User: Here is the target, citrate lyase holo-[acyl-carrier protein] synthase from Vibrio: MSLFDVHQISLFNLKRQTQLTKKYELPLIVVKTNIFNELDQSEHANFVYKLALEEVQKTISAMDATVIEYDDAKSAANLESLFVVRGVTTSNLKRAMVKIENNHPLGSLINIDIIDCQGYSVSRRGTQMESRKCILCDHPASYCATNHRHSIQEIKDQITLMIEQY
And here is the 77-residue minibinder that serves as the starting design: MITVTDKRGEITATVTAKEVDGKLIVTTETLYEIPDDSGEFVSEATYSESEFKEFDDYKEIAEEIKNQAIRTMNSQL
Where does the binder sit?

Model: Its strands and second helix lie along a mixed surface of the target. One part is oily, with target Ile9, Leu11, Phe12 and Leu14. Around it are basic residues (target Lys15, Lys22, Arg124, Arg125 and Arg132) and a polar loop running from target Gly119 to Ser123. The target's last helix, around Ser142 to Thr146, meets binder strands 3 and 4. The structures and the binding outcomes discussed here are all computed predictions from a structural model, likely but not verified by any measurement.

User: The starting design is the current lead, then. What happens with p.Arg8Lys on strand 1 and p.Arg71Gln on helix 2 together?

Model: The p.Arg8Lys and p.Arg71Gln mutant is far less likely to bind, by the model, so the lead stays. In the lead, binder Arg8 lies against target Tyr120, while binder Arg71 hydrogen-bonds to target Gln17 and rests on target Ile115 and Ser121. In the mutant, neither new side chain is placed with confidence. Glutamine is shorter and uncharged, which may cost some of that reach, but the pair can't be separated.

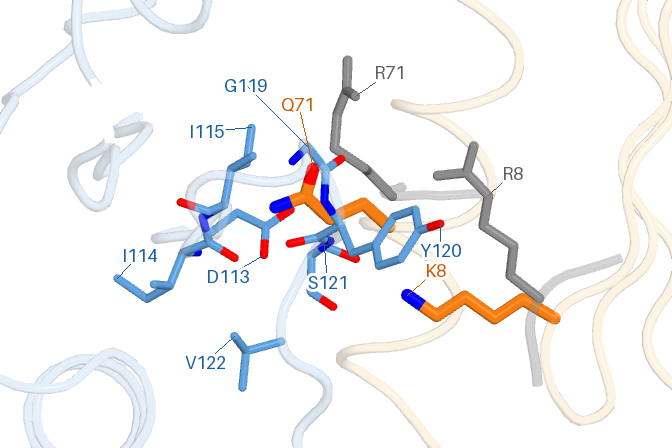
Close-up of p.Arg71Gln and p.Arg8Lys laid onto the earlier design's pose, with the old side chains gray, the new ones orange and target residues including Ile115, Tyr120 and Ser121 blue. Dashes in these pictures mark polar contacts in a single prediction; some don't hold up in repeat predictions, and the text doesn't count them.

User: And p.Glu54Leu on helix 1, combined with p.Arg71Gln?

Model: The mutant with p.Glu54Leu and p.Arg71Gln is predicted to boost binding, and it becomes the current lead. Binder Glu54 touched the target only through its backbone, which hydrogen-bonded to target Lys15. Leu54 instead packs against target Leu11 and Phe12, where an oily side chain probably suits better than a charged one. Gln71 gives up Arg71's contacts with target Gln17 and Ile115 but keeps Ser121, now also through a backbone hydrogen bond. This mutant alone doesn't show which mutation matters.

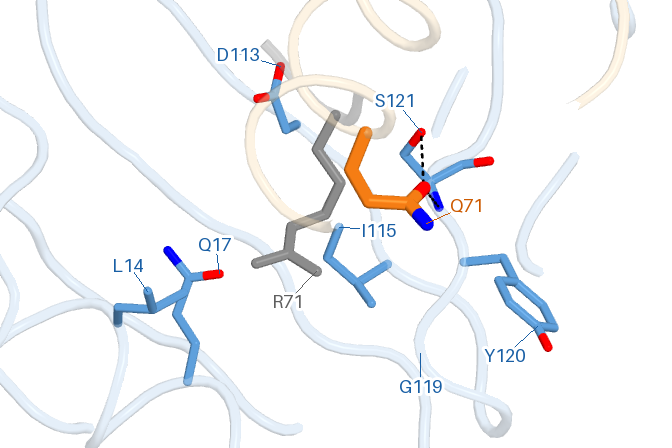
Close-up of p.Arg71Gln beside target Gln17, Ile115 and Ser121.

User: Keeping Leu54, what does p.Gln71Arg do?

Model: p.Gln71Arg makes the design more likely to bind, by the model, and this mutant is the new current lead. Arg71 regains its hydrogen bond to target Gln17 and its packing on target Ile115 and Ser121, and its side chain adds a hydrogen bond to the backbone of target Gly119. Elsewhere, binder Glu60 forms a salt bridge with target Lys22. The longer, charged arginine seems able to serve more partners here than glutamine can.

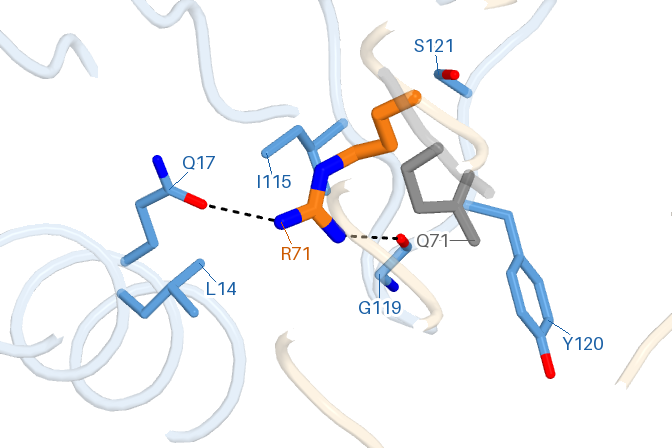
Close-up of p.Gln71Arg with target Gln17, Ile115, Gly119 and Ser121.

User: Next, p.Phe52Tyr on helix 1?

Model: Binding is predicted to diminish greatly with p.Phe52Tyr, and the lead is unchanged. Binder Phe52 only grazes target Leu11, and the model can't settle where Tyr52 goes. So slight a contact doesn't account for so large a drop.

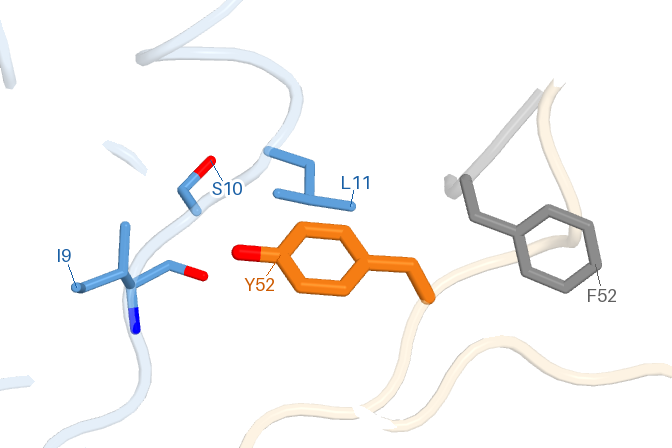
Close-up of p.Phe52Tyr laid onto the earlier design's pose, near target Ile9, Ser10 and Leu11.

User: What about p.Pro35Thr, in a loop, with p.Glu40Ala on strand 4?

Model: With p.Pro35Thr and p.Glu40Ala, the design is much less likely to bind, by the model; the lead holds. Binder Pro35 makes only marginal contact with target Arg125, as does binder Glu40 with target Thr146. Neither replacement is positioned reliably. The contacts explain little, and the two mutations can't be told apart.

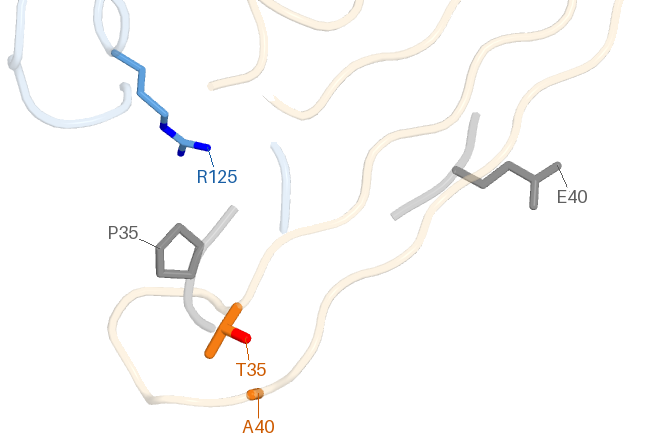
Close-up of p.Pro35Thr and p.Glu40Ala, with target Arg125 drawn.

User: Then p.Tyr47His on strand 4 together with p.Gln68Ser on helix 2?

Model: The p.Tyr47His and p.Gln68Ser mutant is predicted to diminish binding sharply, so it isn't carried forward. In the lead, binder Tyr47 packs on target Gln8 and Leu11, and its side chain hydrogen-bonds to the backbone of target Ile9. Binder Gln68 covers target Ile9 and Leu14. Once changed, both side chains lack a dependable position. Serine is much smaller than glutamine and may cover less of the oily surface, though either mutation could be responsible.

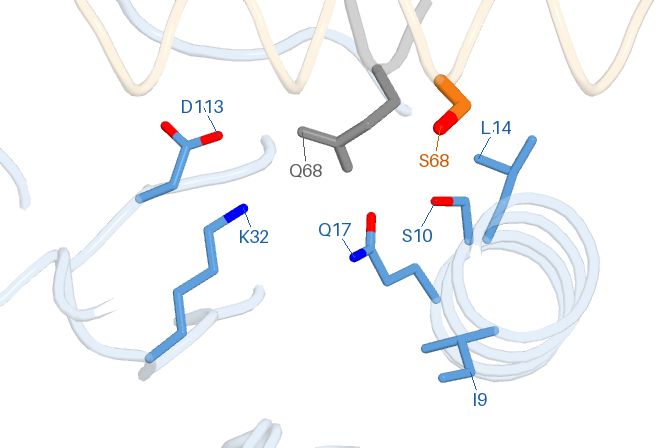
Close-up of p.Gln68Ser near target Ile9, Leu14 and Gln17.

User: How does p.Phe55Met fare, in the loop after helix 1?

Model: p.Phe55Met leaves the design far less likely to bind, by the model, and the lead remains. Binder Phe55 packs on target Leu11, Leu14 and Lys15; Met55 keeps only Leu14. The salt bridge from binder Glu60 to target Lys22 also disappears, as do some contacts of binder Asn74 with target Ser121 and Val122. Methionine is oily too, so what is missed may be the broad aromatic ring.

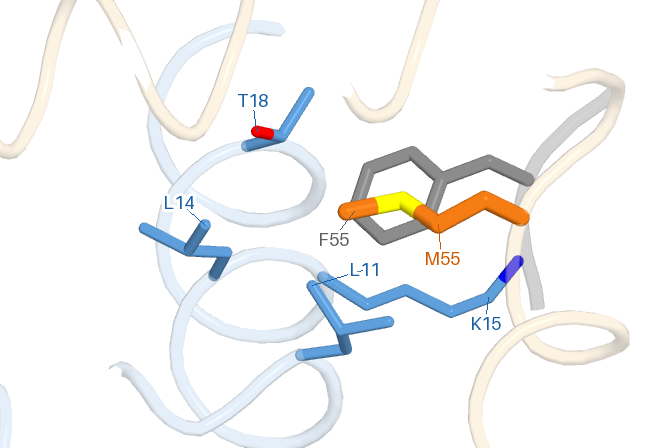
Close-up of p.Phe55Met with target Leu11, Leu14 and Lys15.

User: And p.Gln76Tyr, near the end of helix 2?

Model: p.Gln76Tyr is predicted to leave binding about the same, so the lead is kept. Binder Gln76 packs on target Phe4 and pairs backbone to backbone with target Arg132. Tyr76 retains both, adds packing on target Arg132 and Ala141, and hydrogen-bonds to target Asn34. Meanwhile, contacts between binder strand 4 and target Gln8 are lost, which may offset the gains.

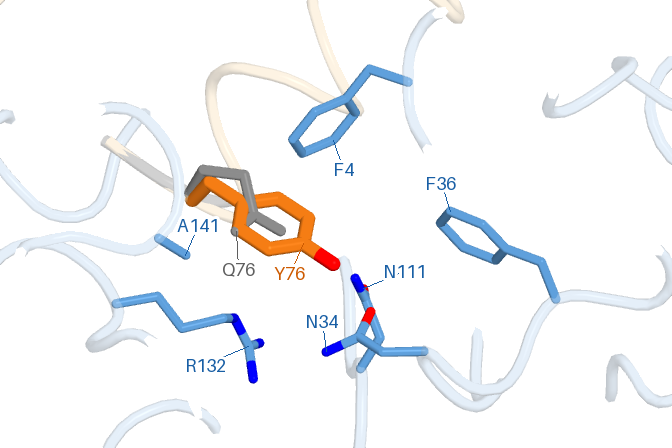
Close-up of p.Gln76Tyr with target Phe4, Asn34, Arg132 and Ala141.

User: What does p.Leu77Glu do at the binder's last residue?

Model: It is predicted to diminish binding by a wide margin, and p.Leu77Glu is not kept. Binder Leu77 is held by backbone hydrogen bonds with target Arg125 and Ser131. Glu77 merely skims target Arg124, Arg125, Ser131 and Arg132, and binder Tyr32, Ile34 and Asp37 lose contacts too. A negative charge near arginines might be expected to help, so the contacts show what is lost but not why.

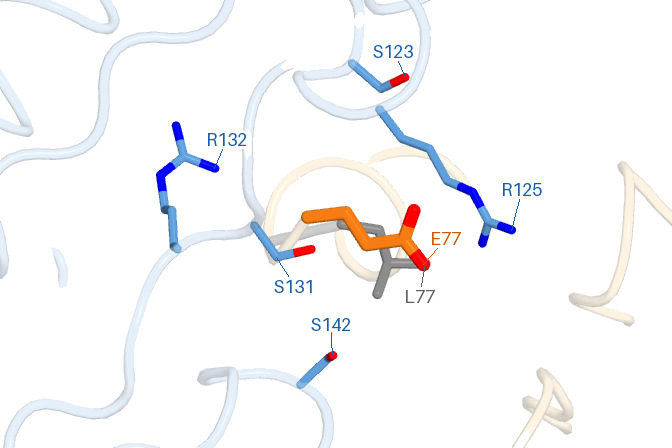
Close-up of p.Leu77Glu with target Arg125, Ser131 and Arg132.

User: Back on strand 1, what about p.Arg8Glu with p.Glu64Asp on helix 2?

Model: Together, p.Arg8Glu and p.Glu64Asp make binding far less likely, by the model; the lead stands. Binder Arg8 both packs on and hydrogen-bonds to target Tyr120, whereas Glu8 only packs. Asp64 actually gains a hydrogen bond to target Thr18 and contact with target Leu14. Elsewhere, binder Leu54 loses target Leu11. Reversing the charge at position 8 may hurt, but this mutant doesn't isolate it.

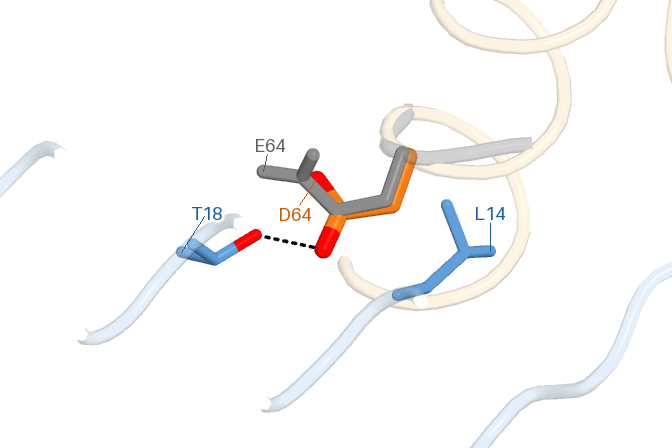
Close-up of p.Glu64Asp with target Leu14 and Thr18.

User: And p.Arg8Lys with p.Arg71Tyr?

Model: The p.Arg8Lys and p.Arg71Tyr mutant is predicted to bind much less well, leaving the lead in place. Lys8 has only a fleeting touch on target Tyr120. Tyr71 packs on target Gly119, Tyr120 and Ser121, but gives up Arg71's hydrogen bond to target Gln17 and its contact with target Ile115. Tyrosine lacks arginine's charge, which may matter in this polar spot, though the share of each mutation is unknown.

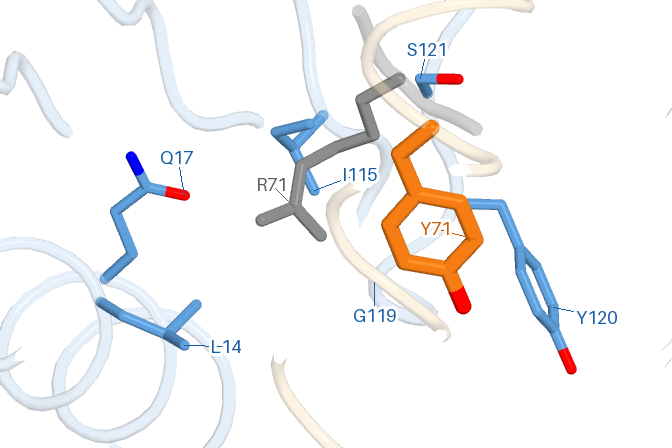
Close-up of p.Arg71Tyr with target Gln17, Ile115, Gly119 and Tyr120.

User: Does p.Tyr47Phe, taken alone, change anything?

Model: p.Tyr47Phe makes the design less likely to bind, by the model, a plain loss rather than a drastic one, and the lead is retained. Phe47 still packs on target Leu11, but the hydrogen bond to the backbone of target Ile9 is gone, along with contact to target Gln8. Phenylalanine has no hydroxyl, so that lost hydrogen bond is a likely part of the cost.

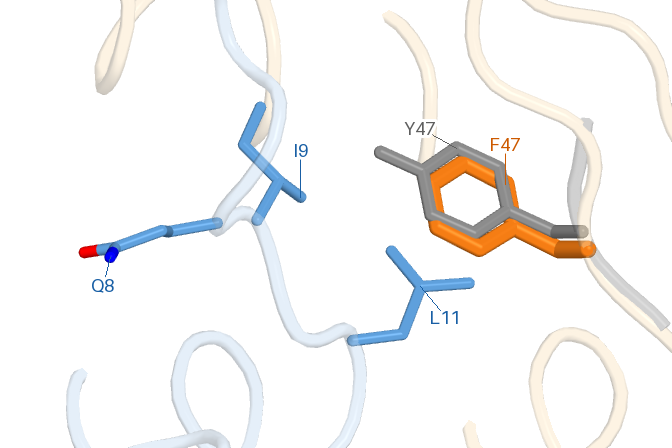
Close-up of p.Tyr47Phe with target Gln8, Ile9 and Leu11.

User: What about p.Ser50Thr on helix 1?

Model: Predicted binding falls steeply with p.Ser50Thr, and the lead doesn't change. Binder Ser50 has no lasting contact with the target, and Thr50 can't be placed reliably. Nothing at the interface explains the result.

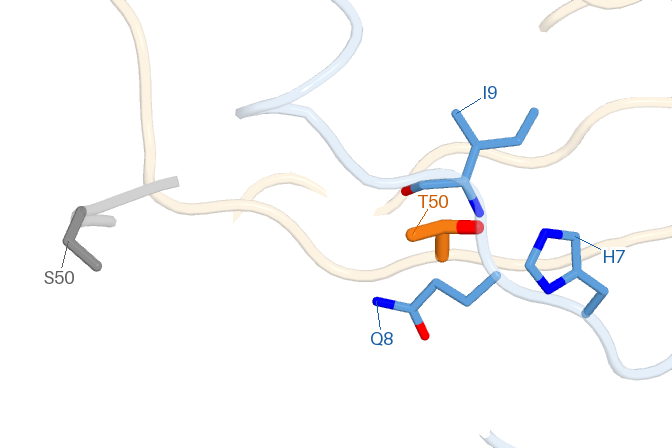
Close-up of p.Ser50Thr laid onto the earlier design's pose, near target His7, Gln8 and Ile9.

User: Now p.Phe52Asn on helix 1 along with p.Ile65Val on helix 2?

Model: The mutant carrying p.Phe52Asn and p.Ile65Val is much less likely to bind, by the model, so it is set aside. Binder Ile65 packs on target Leu11, which binder Phe52 just brushes. The model is unsure of both replacements. Polar asparagine may be a poor neighbor for that leucine, but the effects can't be split.

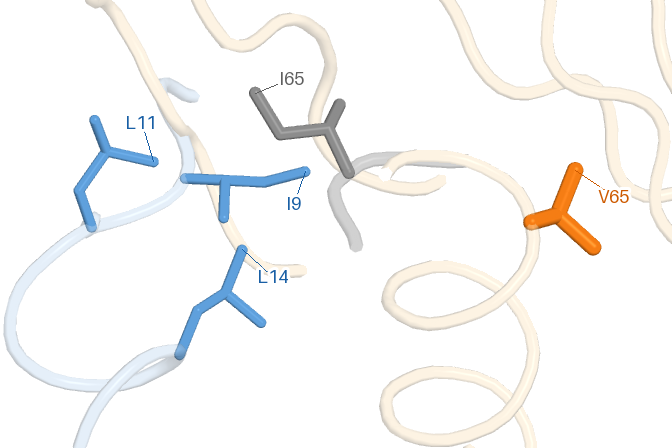
Close-up of p.Ile65Val laid onto the earlier design's pose, with target Ile9, Leu11 and Leu14.

User: And p.Thr46Glu on strand 4 with p.Arg71Gln?

Model: With p.Thr46Glu and p.Arg71Gln, binding is predicted to diminish strongly, and the lead persists. Binder Thr46 contacts target Gln8 through a backbone hydrogen bond, while Arg71 reaches target Gln17, Ile115, Gly119 and Ser121. Neither new residue has a trustworthy position. Arg71 already looked better than Gln71 when compared alone, so part of the loss probably comes from there; what Glu46 adds is unclear.

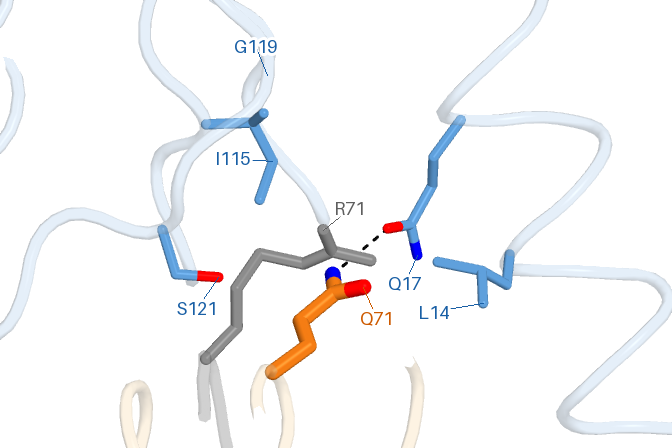
Close-up of p.Arg71Gln with target Gln17, Ile115, Gly119 and Ser121.

User: What if position 55 takes p.Phe55Ile?

Model: p.Phe55Ile is predicted to diminish binding severely, so Phe55 stays in the lead. Ile55 keeps no stable contact with target Leu11, Leu14 or Lys15, and some contacts from binder Asp37, Phe41 and Val42 are lost as well. As with methionine, the side chain is oily but has no aromatic ring, which may be what this spot needs.

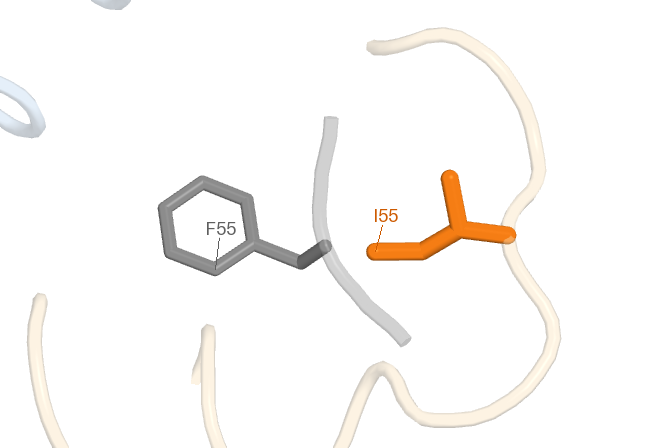
Close-up of p.Phe55Ile, with the old binder laid onto the new pose and no target residue close enough to be drawn.

User: And p.Ala45Val on strand 4 with p.Leu54Glu?

Model: The p.Ala45Val and p.Leu54Glu mutant is far less likely to bind, by the model, and doesn't replace the lead. Val45 shifts from target Gln8 to His7. Glu54 keeps the backbone hydrogen bond to target Lys15 but loses the packing on target Leu11 and Phe12, a probable cost of putting charge against oily residues. Backbone contacts from binder Val42 and Thr46 go too, and the contribution of Val45 remains unresolved.

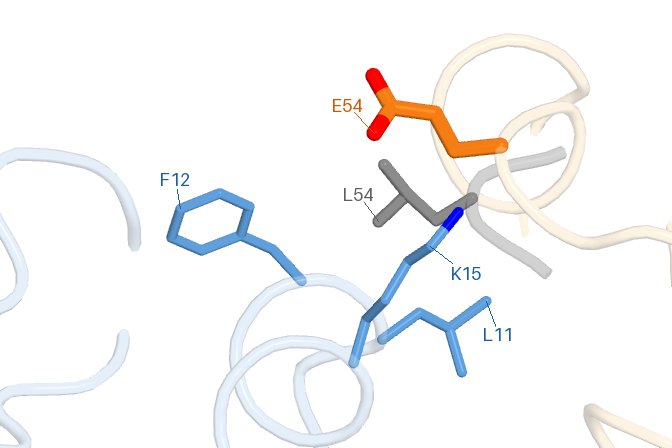
Close-up of p.Leu54Glu with target Leu11, Phe12 and Lys15.

User: Which design comes out best overall, and how does it differ from the start?

Model: It is the lead set by p.Gln71Arg. Since that mutation restores the original arginine, the only net change is p.Glu54Leu, and the design is far more likely to bind than the start, by the model. That comparison isolates Leu54. The best design reads: MITVTDKRGEITATVTAKEVDGKLIVTTETLYEIPDDSGEFVSEATYSESEFKLFDDYKEIAEEIKNQAIRTMNSQL

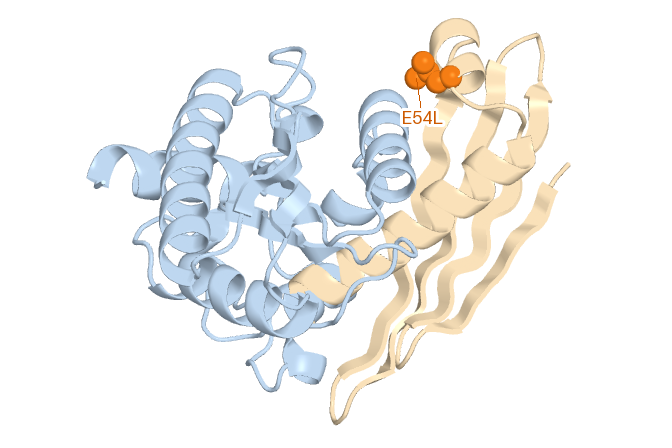
The whole final complex, with the target pale blue, the binder pale orange and the one side chain that differs from the start, Leu54, as orange spheres.

User: So what does this target want from a binder?

Model: The predictions favor an oily side chain at binder position 54, against target Leu11 and Phe12, and disfavor glutamate there. Next to it, position 55 favors phenylalanine; methionine and isoleucine both look much poorer. Position 47 favors tyrosine, which joins an aromatic face for target Leu11 to a hydrogen bond with the backbone of target Ile9.

At position 71, a long, charged arginine is favored over glutamine for reaching target Gln17 and the Gly119 to Ser121 loop. Tyrosine was seen only alongside another mutation, so its case is weaker. The same doubt covers Arg8, Gln68 and Ile65, though keeping them is the safer reading.

Position 76 appears tolerant, accepting glutamine or tyrosine. At position 77, glutamate is best avoided despite the nearby target arginines. Ser50 and Phe52 also seem worth leaving alone: even p.Ser50Thr and p.Phe52Tyr are predicted to be costly, for reasons the contacts don't reveal.